Q: Which surface of the target does the binder cover?

A: The target is a bacterial DUF5678 domain-containing protein. The binder, an antibody Fv, covers a patch of helices, strands and loops where lysines and acidic residues surround a few hydrophobic side chains. All structures and binding effects here are model predictions, so experiments might show something different.

Q: The target sequence is: MKAIDMTPIIKKYPGYFVALSYDRKEVLGKGHTPEEALEEANKKGYKDPILTKIPNENRSYLLCSRLNSHT

The starting binder is: VH: EVQLVESGGGLVQPGGSLRLSCAASGFTSDDIDVHWVRQAPGKGLEWLGEIDTGINYIDYADSVKGRFTISADTSKNTAYLQMNSLRAEDTAVYYCARWDEDIRGPYLAYWGQGTLVTVSS VL: DIQMTQSPSSLSASVGDRVTITCRASQDIRNDLAWYQQKPGKAPKLLIYSASSLQSGVPSRFSGSGSGTDFTLTISSLQPEDFATYYCQQTYSSPDTFGQGTKVEIK

Computed backbone of the complex, before any changes:
């Protein structure tokens, strides 16, 4: 599997918490709280996924997104 | 000219299987990010599940979990809905739909025309 | 799962009427709600996203309001092309459930 593409997830799920597989290649759960994201991952059999928060979109994000798409 | 096209619908017997395709074109992303939604004749919309290859995420409605499988082939820009153990109540028009990358949030701005699945003896 | 309940299930109205359709979520979904219009034999069309934002190409007579659990779609002056079925959808938590629909018919 490929590494997760973060550019569209920031637009789609800004401010969400996501639970990642240990290799960081899959989103196993998502939610508006860490508990919600963990609950979805736990239902899939993952007990200790990696938790992270998706940034909220803002003007700085939009500029960074354009720079990233050029690299 | 953004487009989603479903195919693979038809008549199938109860207990049978069918595979639907959702071909995407005109989108700028190479990732497949589609939802499957069905509508039984004269009834409302029912969300069935989604796949997002950009984050390797798949989820299903409880009503179809275990019988239906969503997959994608990014090299063909196509998502699939594999339907097994079909029942009469699965008779519906099946749509695929996709969010608009130009708006914030996962709202279904693009829809295919739908494909009819009829489950009947 | 979050249940979405629309009211009324159907209504009859005349051209020029103000039409109001409500959608209630079984839990707080913030503003993560969309409205769709569907005409017979056609795919749904996105009207409103984020509870109150108007999708590109949608006439300004359509508006959405609400947050939390109670949401409203308003058509300020009903036009002949607005006779259709309307659906709300929550996108707060998977599964991304739809309401049961509201049919707007000619009186």
């Amino acid at each position: 599997m490929k590494a997760i593409d973060m550019t569209p997830i920031i637009k789609k799920y800004p401010g969400y918490f996501v639970a990642l597989s240990y290799d960081r290649k899959e989103v196993l759960g998502k939610g508006h709280t860490p508990e919600e994201a963990l609950e979805e991952a736990n239902k899939k059999g993952y007990k200790d996924p990696i938790l992270t928060k998706i940034p909220n979109e803002n003007r700085s994000y939009l500029l960074c997104s354009r720079l990233n798409s050029h690299t | 000219e953004v487009q989603l096209v479903e195919s693979g619908g038809g008549l199938v017997q109860p207990g049978g299987s069918l595979r639907l395709s959702c071909a995407a074109s005109g989108f700028t992303s190479d990732d497949i990010d589609v939802h499957w939604v069905r509508q039984a004749p004269g009834k409302g919309l029912e969300w069935l599940g989604e796949i997002d290859t950009g984050i390797n995420y798949i989820d299903y409605a409880d009503s179809v979990k275990g019988r239906f499988t969503i997959s994608a082939d990014t090299s063909k820009n196509t998502a699939y809905l594999q339907m097994n153990s079909l029942r009469a109540e699965d008779t519906a028009v099946y749509y695929c739909a996709r969010w608009d990358e130009d708006i914030r949030g996962p709202y279904l701005a693009y829809w295919g025309q739908g494909t009819l699945v009829t489950v009947s003896s | 799962d979050i249940q979405m309940t629309q009211s009324p299930s159907s209504l009859s109205a005349s051209v020029g009427d103000r039409v109001t359709i409500t959608c209630r979520a079984s839990q707080d979904i913030r503003n993560d709600l969309a409205w769709y219009q569907q005409k017979p034999g056609k795919a749904p069309k996105l009207l409103i996203y984020s509870a109150s934002s108007l999708q590109s190409g949608v006439p300004s007579r359509f508006s959405g309001s609400g947050s939390g659990t109670d949401f409203t779609l308003t058509i300020s002056s009903l036009q002949p092309e607005d006779f259709a079925t309307y659906y709300c959808q929550q996108t707060y938590s998977s599964p991304d459930t739809f309401g049961q629909g509201t049919k707007v018919e000619i009186k």

How do they meet?

A: Binder residues carry HC for heavy chain or LC for light chain, numbered sequentially rather than by an antibody scheme; unprefixed residues are the target's. HC Asp33 and HC Asp52 form salt bridges with Lys12. CDR-H2 lies over Ile9 and Val27, CDR-H3 covers Lys11 through Pro14, and the light chain reaches Tyr16 and His32.

Q: What happens in the first round, with HC D52N and HC G105L?

A: The calculation strongly disfavors the pair, so the starting design remains the parent, the best design so far. In it, HC Asp52 pairs with Lys12, and HC Gly105 makes a backbone hydrogen bond with Lys11. The mutant cannot be placed reliably, so lost charge and a crowded loop are only possible explanations.

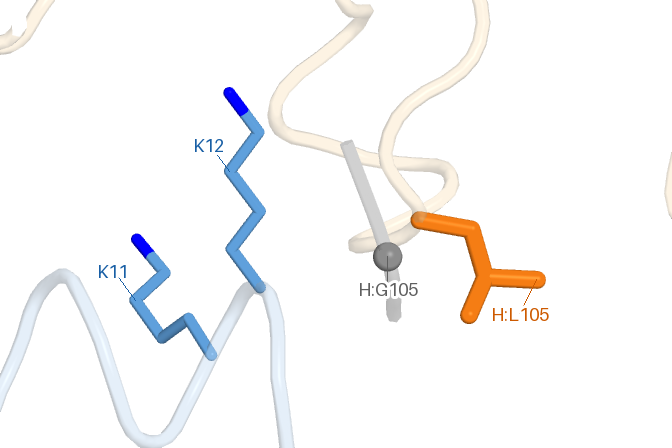
HC G105L beside Lys11 and Lys12, with the old side chain gray, the new one orange and target residues blue. Throughout, dashed lines are the polar contacts of just the one model drawn; a bond that most other predictions lack is treated as absent in the text.

Q: How about HC I55M, in CDR-H2?

A: It is favored and becomes the parent. Methionine keeps isoleucine's contacts with Ile9 and Val27, including the backbone bond to Val27, and trades Ile4 for Tyr13. Its flexible, unbranched side chain may fit this hydrophobic patch better.

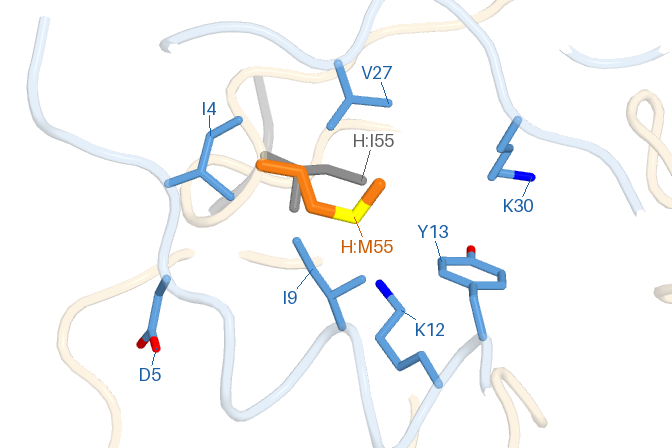
HC I55M among target residues including Ile4, Ile9, Tyr13 and Val27.

Q: And HC W99Q, in CDR-H3?

A: This mutation is disfavored. Tryptophan rests against Pro8, Lys11 and Lys12, while glutamine reaches only Lys12. HC Glu50 gains a salt bridge to Lys12, apparently without compensating.

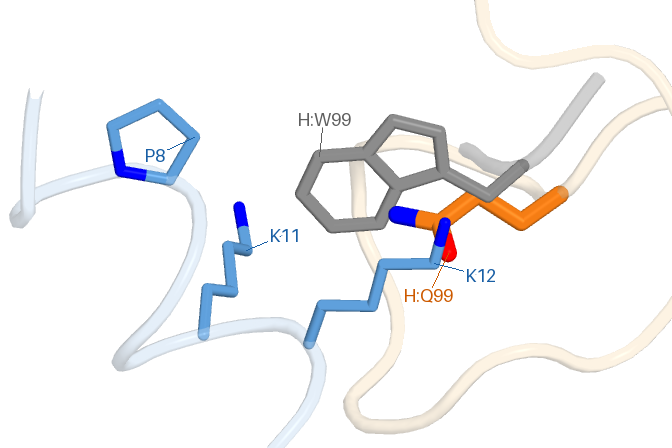
HC W99Q near Pro8, Lys11 and Lys12.

Q: What comes of combining HC M55W, HC W99I, HC E101T and HC G105D?

A: The set is strongly disfavored. HC Trp55 spreads over more of the target, but the binder shifts. HC Ile99 only grazes Lys12, and HC positions 101 and 105 lose their backbone bonds to Lys11. Extra bulk in CDR-H2 seems a poor exchange for loosening CDR-H3, though no single mutation can be blamed.

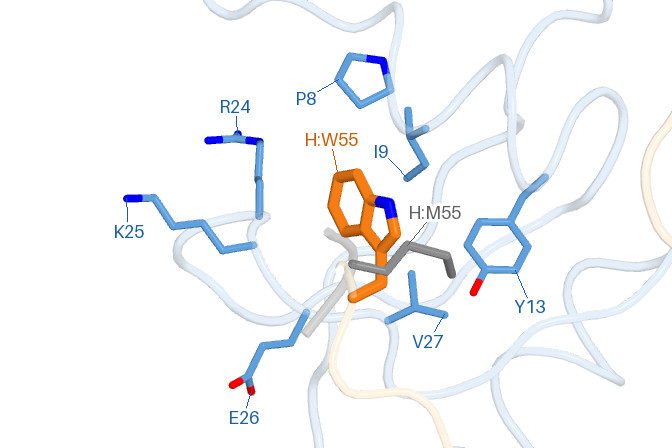
HC M55W with target residues including Pro8, Ile9, Tyr13 and Val27.

Q: How do HC D52E and HC M55V fare?

A: The calculation disfavors them by a wide margin. HC Glu52 keeps the Lys12 salt bridge and adds a hydrogen bond to Tyr13. HC Val55 leaves Tyr13 for Ile4 and Met6, while HC Asn56 loses Met1 and Lys2. A longer acid near a shorter hydrophobic residue may seat the loop less well.

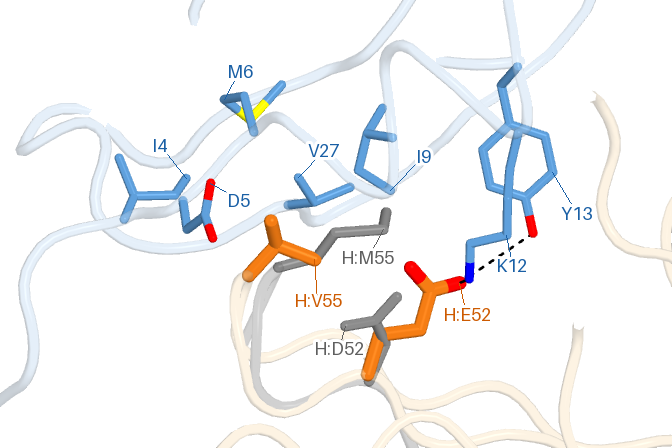
HC M55V and HC D52E with nearby Ile4, Met6, Lys12, Tyr13 and Val27.

Q: What about HC E101R with LC T91D?

A: That pair is disfavored. Both positions keep their backbone bonds, to Lys11 and Tyr16 respectively, so their own contacts do not explain it. The cost may be indirect, as HC Trp99 loses Lys11 and LC Tyr92 loses a hydrogen bond to Glu36.

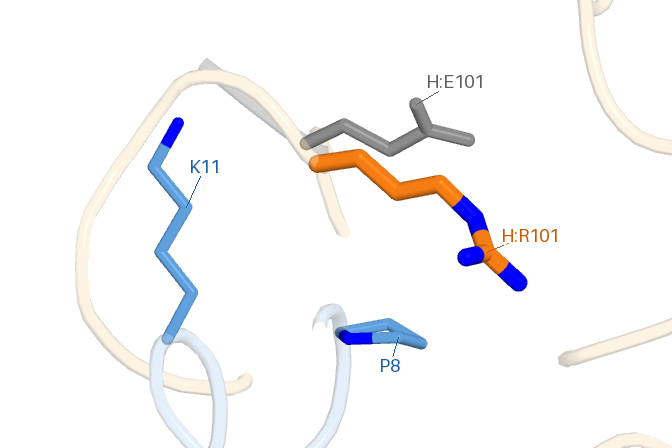
HC E101R beside Pro8 and Lys11.

Q: Where do HC G54A and HC I58L lead?

A: They are favored, and both join HC I55M in the parent. These CDR-H2 positions keep their backbone bonds, to Asp5 and Lys44 respectively. Elsewhere, HC Glu50 gains a salt bridge to Lys12 and LC Thr91 loses its bond to Tyr16. Alanine may steady the loop by restricting its backbone, but neither mutation is tested alone.

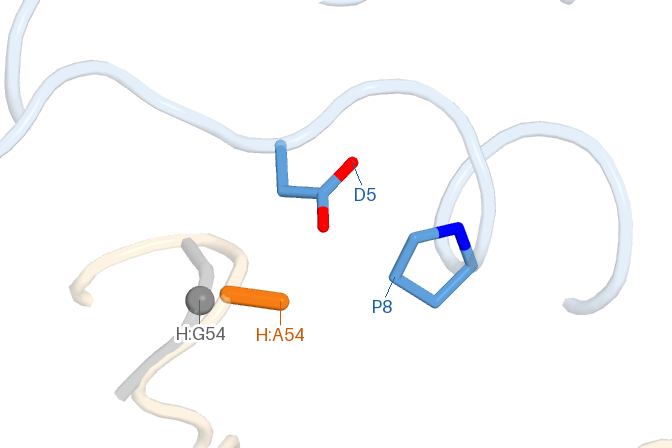
HC G54A next to Asp5 and Pro8.

Q: What follows from HC E50D, HC Y57T, HC P106L and LC D32N?

A: This round is heavily disfavored. HC Tyr57 lies against Val27, Lys30 and Glu40 and hydrogen-bonds to Glu40; threonine holds none of them. The shorter HC Asp50 loses Lys12, and LC Asn32 loses the bonds to Tyr16 and His32. HC Leu106 keeps Tyr13 and adds Lys12, seemingly too little to offset such scattered losses.

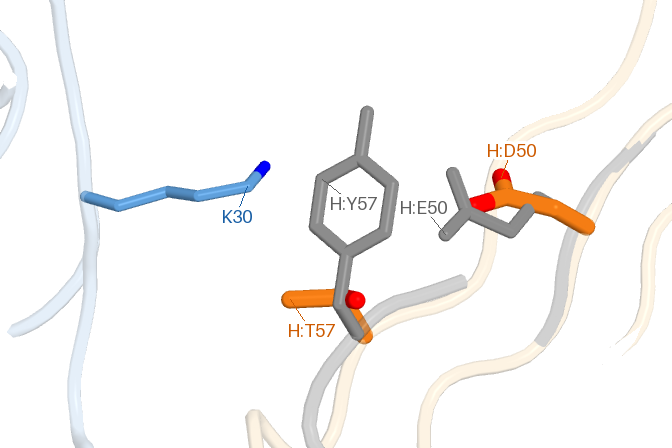
HC Y57T and HC E50D near Lys30, with the old binder laid onto the new pose.

Q: And HC Y57N by itself?

A: The calculation strongly disfavors it. Asparagine hydrogen-bonds to Lys44 but gives up Val27, Lys30 and Glu40. New polar contacts elsewhere do not rescue it, which suggests that this site needs tyrosine's reach and broad ring.

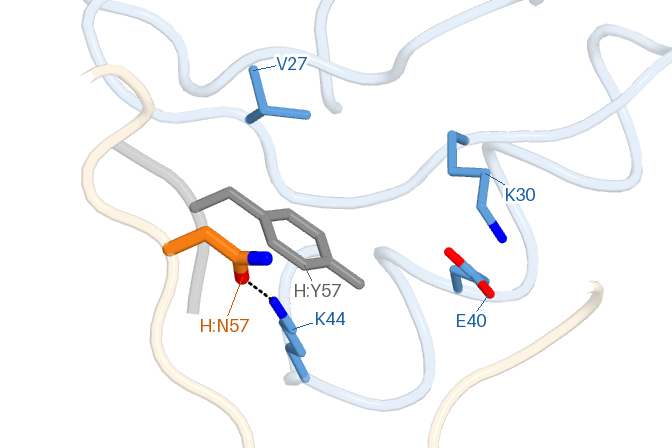
HC Y57N with Val27, Lys30, Glu40 and Lys44.

Q: What does HC Y57F do alongside HC D59L?

A: Together they are strongly disfavored. Phenylalanine still touches Val27 and Lys30 but has no hydroxyl to bond with Glu40. HC Leu59 removes a negative charge near Glu40, yet has only faint contact with Lys44, where aspartate rests in the parent. The hydroxyl probably matters, although the leucine could share the blame.

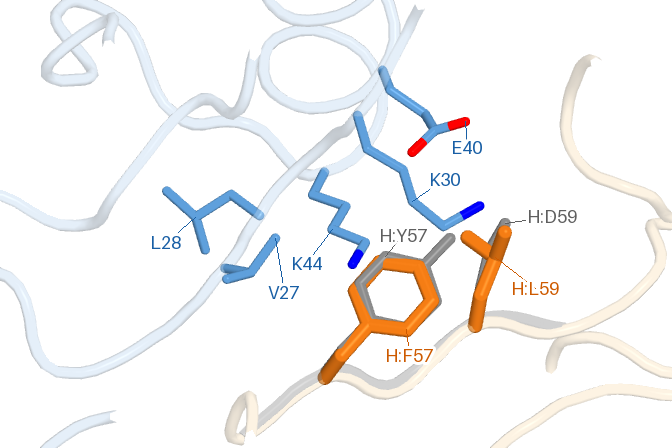
HC Y57F and HC D59L with Val27, Leu28, Lys30, Glu40 and Lys44.

Q: How does HC W99N compare with the parent?

A: It is neither favored nor disfavored, so the parent stays. Asparagine gives up tryptophan's packing and just brushes Lys12, while HC Arg104 gains contact with Pro14. The large ring thus seems dispensable in this parent; the contacts do not explain why glutamine fares worse in the earlier one.

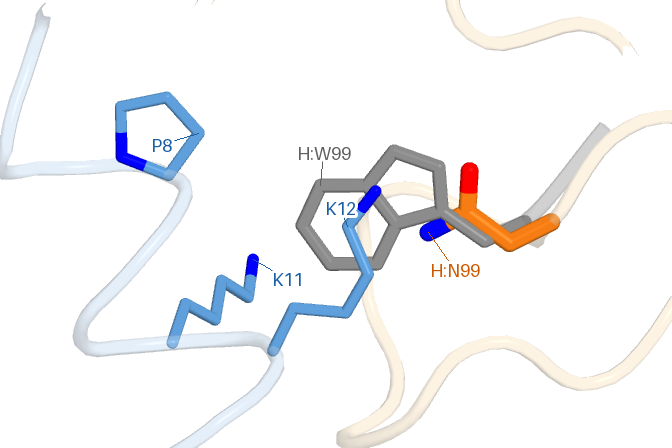
HC W99N beside Pro8, Lys11 and Lys12.

Q: What is the result of HC T53S, HC L58K, HC P106G and LC D32S?

A: The calculation disfavors the group. HC Ser53 loses a marginal contact with Lys2, and HC Lys58 keeps the backbone bond to Lys44. Likelier costs are HC Gly106, which has no side chain to lay against Tyr13, and LC Ser32, which drops the bonds to Tyr16 and His32.

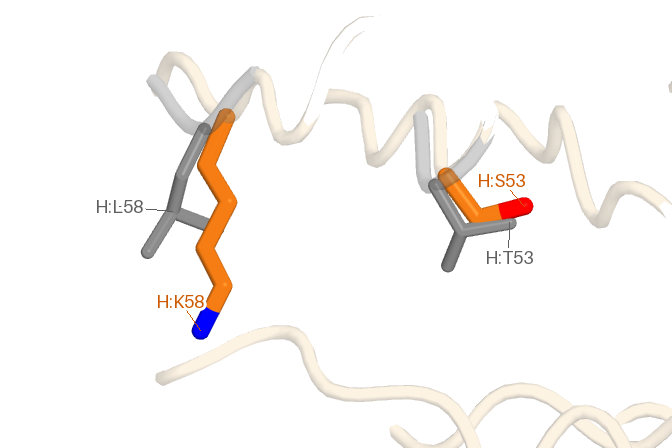
HC L58K and HC T53S, with no target residue close enough to draw.

Q: And HC P106I alone?

A: It comes out disfavored. Isoleucine keeps proline's contact with Tyr13 and adds Lys12, but HC Glu50 loses its bridge to Lys12 and LC Asp32 its bonds to Tyr16 and His32. Proline's rigid ring may shape CDR-H3 in a way that supports these other contacts.

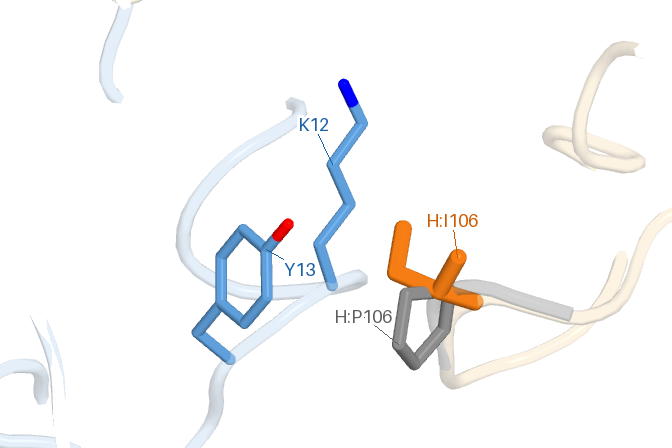
HC P106I next to Lys12 and Tyr13.

Q: What about HC D31E, HC D59G, HC E101T and LC S94G?

A: This combination is disfavored. HC Glu31, like aspartate, pairs with Lys2 while sitting near the like-charged Asp5. HC Thr101 has a backbone bond to Lys11 in place of the current parent's salt bridge, HC Gly59 loses Lys44, and LC Gly94 loses glancing contacts with Lys30 and Glu40. Lost charge and floppier loops could both contribute.

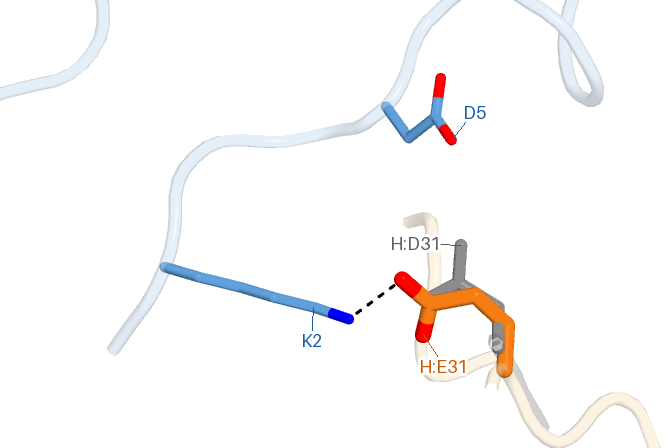
HC D31E beside Lys2 and Asp5.

Q: How does a round with HC W99T, LC Y92T, LC S93R and LC D96Y turn out?

A: The calculation favors it, and all four carry forward. HC Thr99 replaces tryptophan's packing with a hydrogen bond to Lys12, while LC Thr92 gives up Glu36 and most contact with His32. Two previously unengaged CDR-L3 positions now reach the target: LC Arg93 forms a salt bridge with Glu39, and LC Tyr96 hydrogen-bonds to Lys30. These polar contacts may outweigh the lost aromatic packing, but the credit belongs to the set.

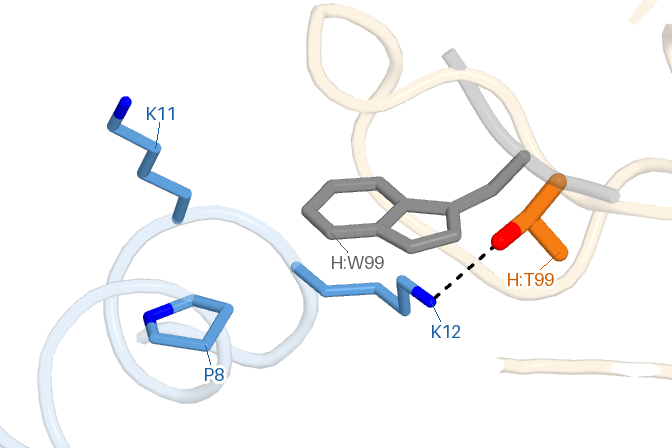
HC W99T near Pro8, Lys11 and Lys12.

Q: Which design is best overall?

A: That one, which the calculation strongly favors over the start and models with a confident interface. It carries HC G54A, HC I55M, HC I58L, HC W99T, LC Y92T, LC S93R and LC D96Y.

Its sequence is: VH: EVQLVESGGGLVQPGGSLRLSCAASGFTSDDIDVHWVRQAPGKGLEWLGEIDTAMNYLDYADSVKGRFTISADTSKNTAYLQMNSLRAEDTAVYYCARTDEDIRGPYLAYWGQGTLVTVSS VL: DIQMTQSPSSLSASVGDRVTITCRASQDIRNDLAWYQQKPGKAPKLLIYSASSLQSGVPSRFSGSGSGTDFTLTISSLQPEDFATYYCQQTTRSPYTFGQGTKVEIK

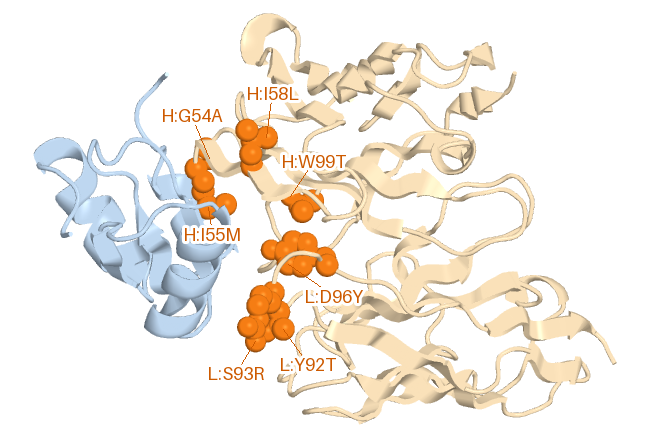
The whole final complex, with the target pale blue, the binder pale orange and side chains that differ from the start as orange spheres.

Q: What does this target want from a binder?

A: The predictions favor a CDR-H2 with flexible, hydrophobic HC Met55 against Ile9, Tyr13 and Val27, and with HC Tyr57 offering both a ring and a hydroxyl. HC Ala54, HC Met55 and HC Leu58 tie that loop to the target through backbone bonds. Around it, they favor complementary charges: HC Asp33 and HC Asp52 at Lys12, HC Glu50 at Lys30 and, as part of a set, LC Arg93 at Glu39, with LC Tyr96 bonding to Lys30. HC position 99 can be small and polar, depending on its surroundings.

The predictions argue against replacing HC Tyr57 or HC Pro106 and, less certainly because those mutations come in groups, HC Asp52, HC Gly105 or LC Asp32. Added bulk tends to be disfavored when it disturbs contacts elsewhere, even if the new side chain touches more of the target.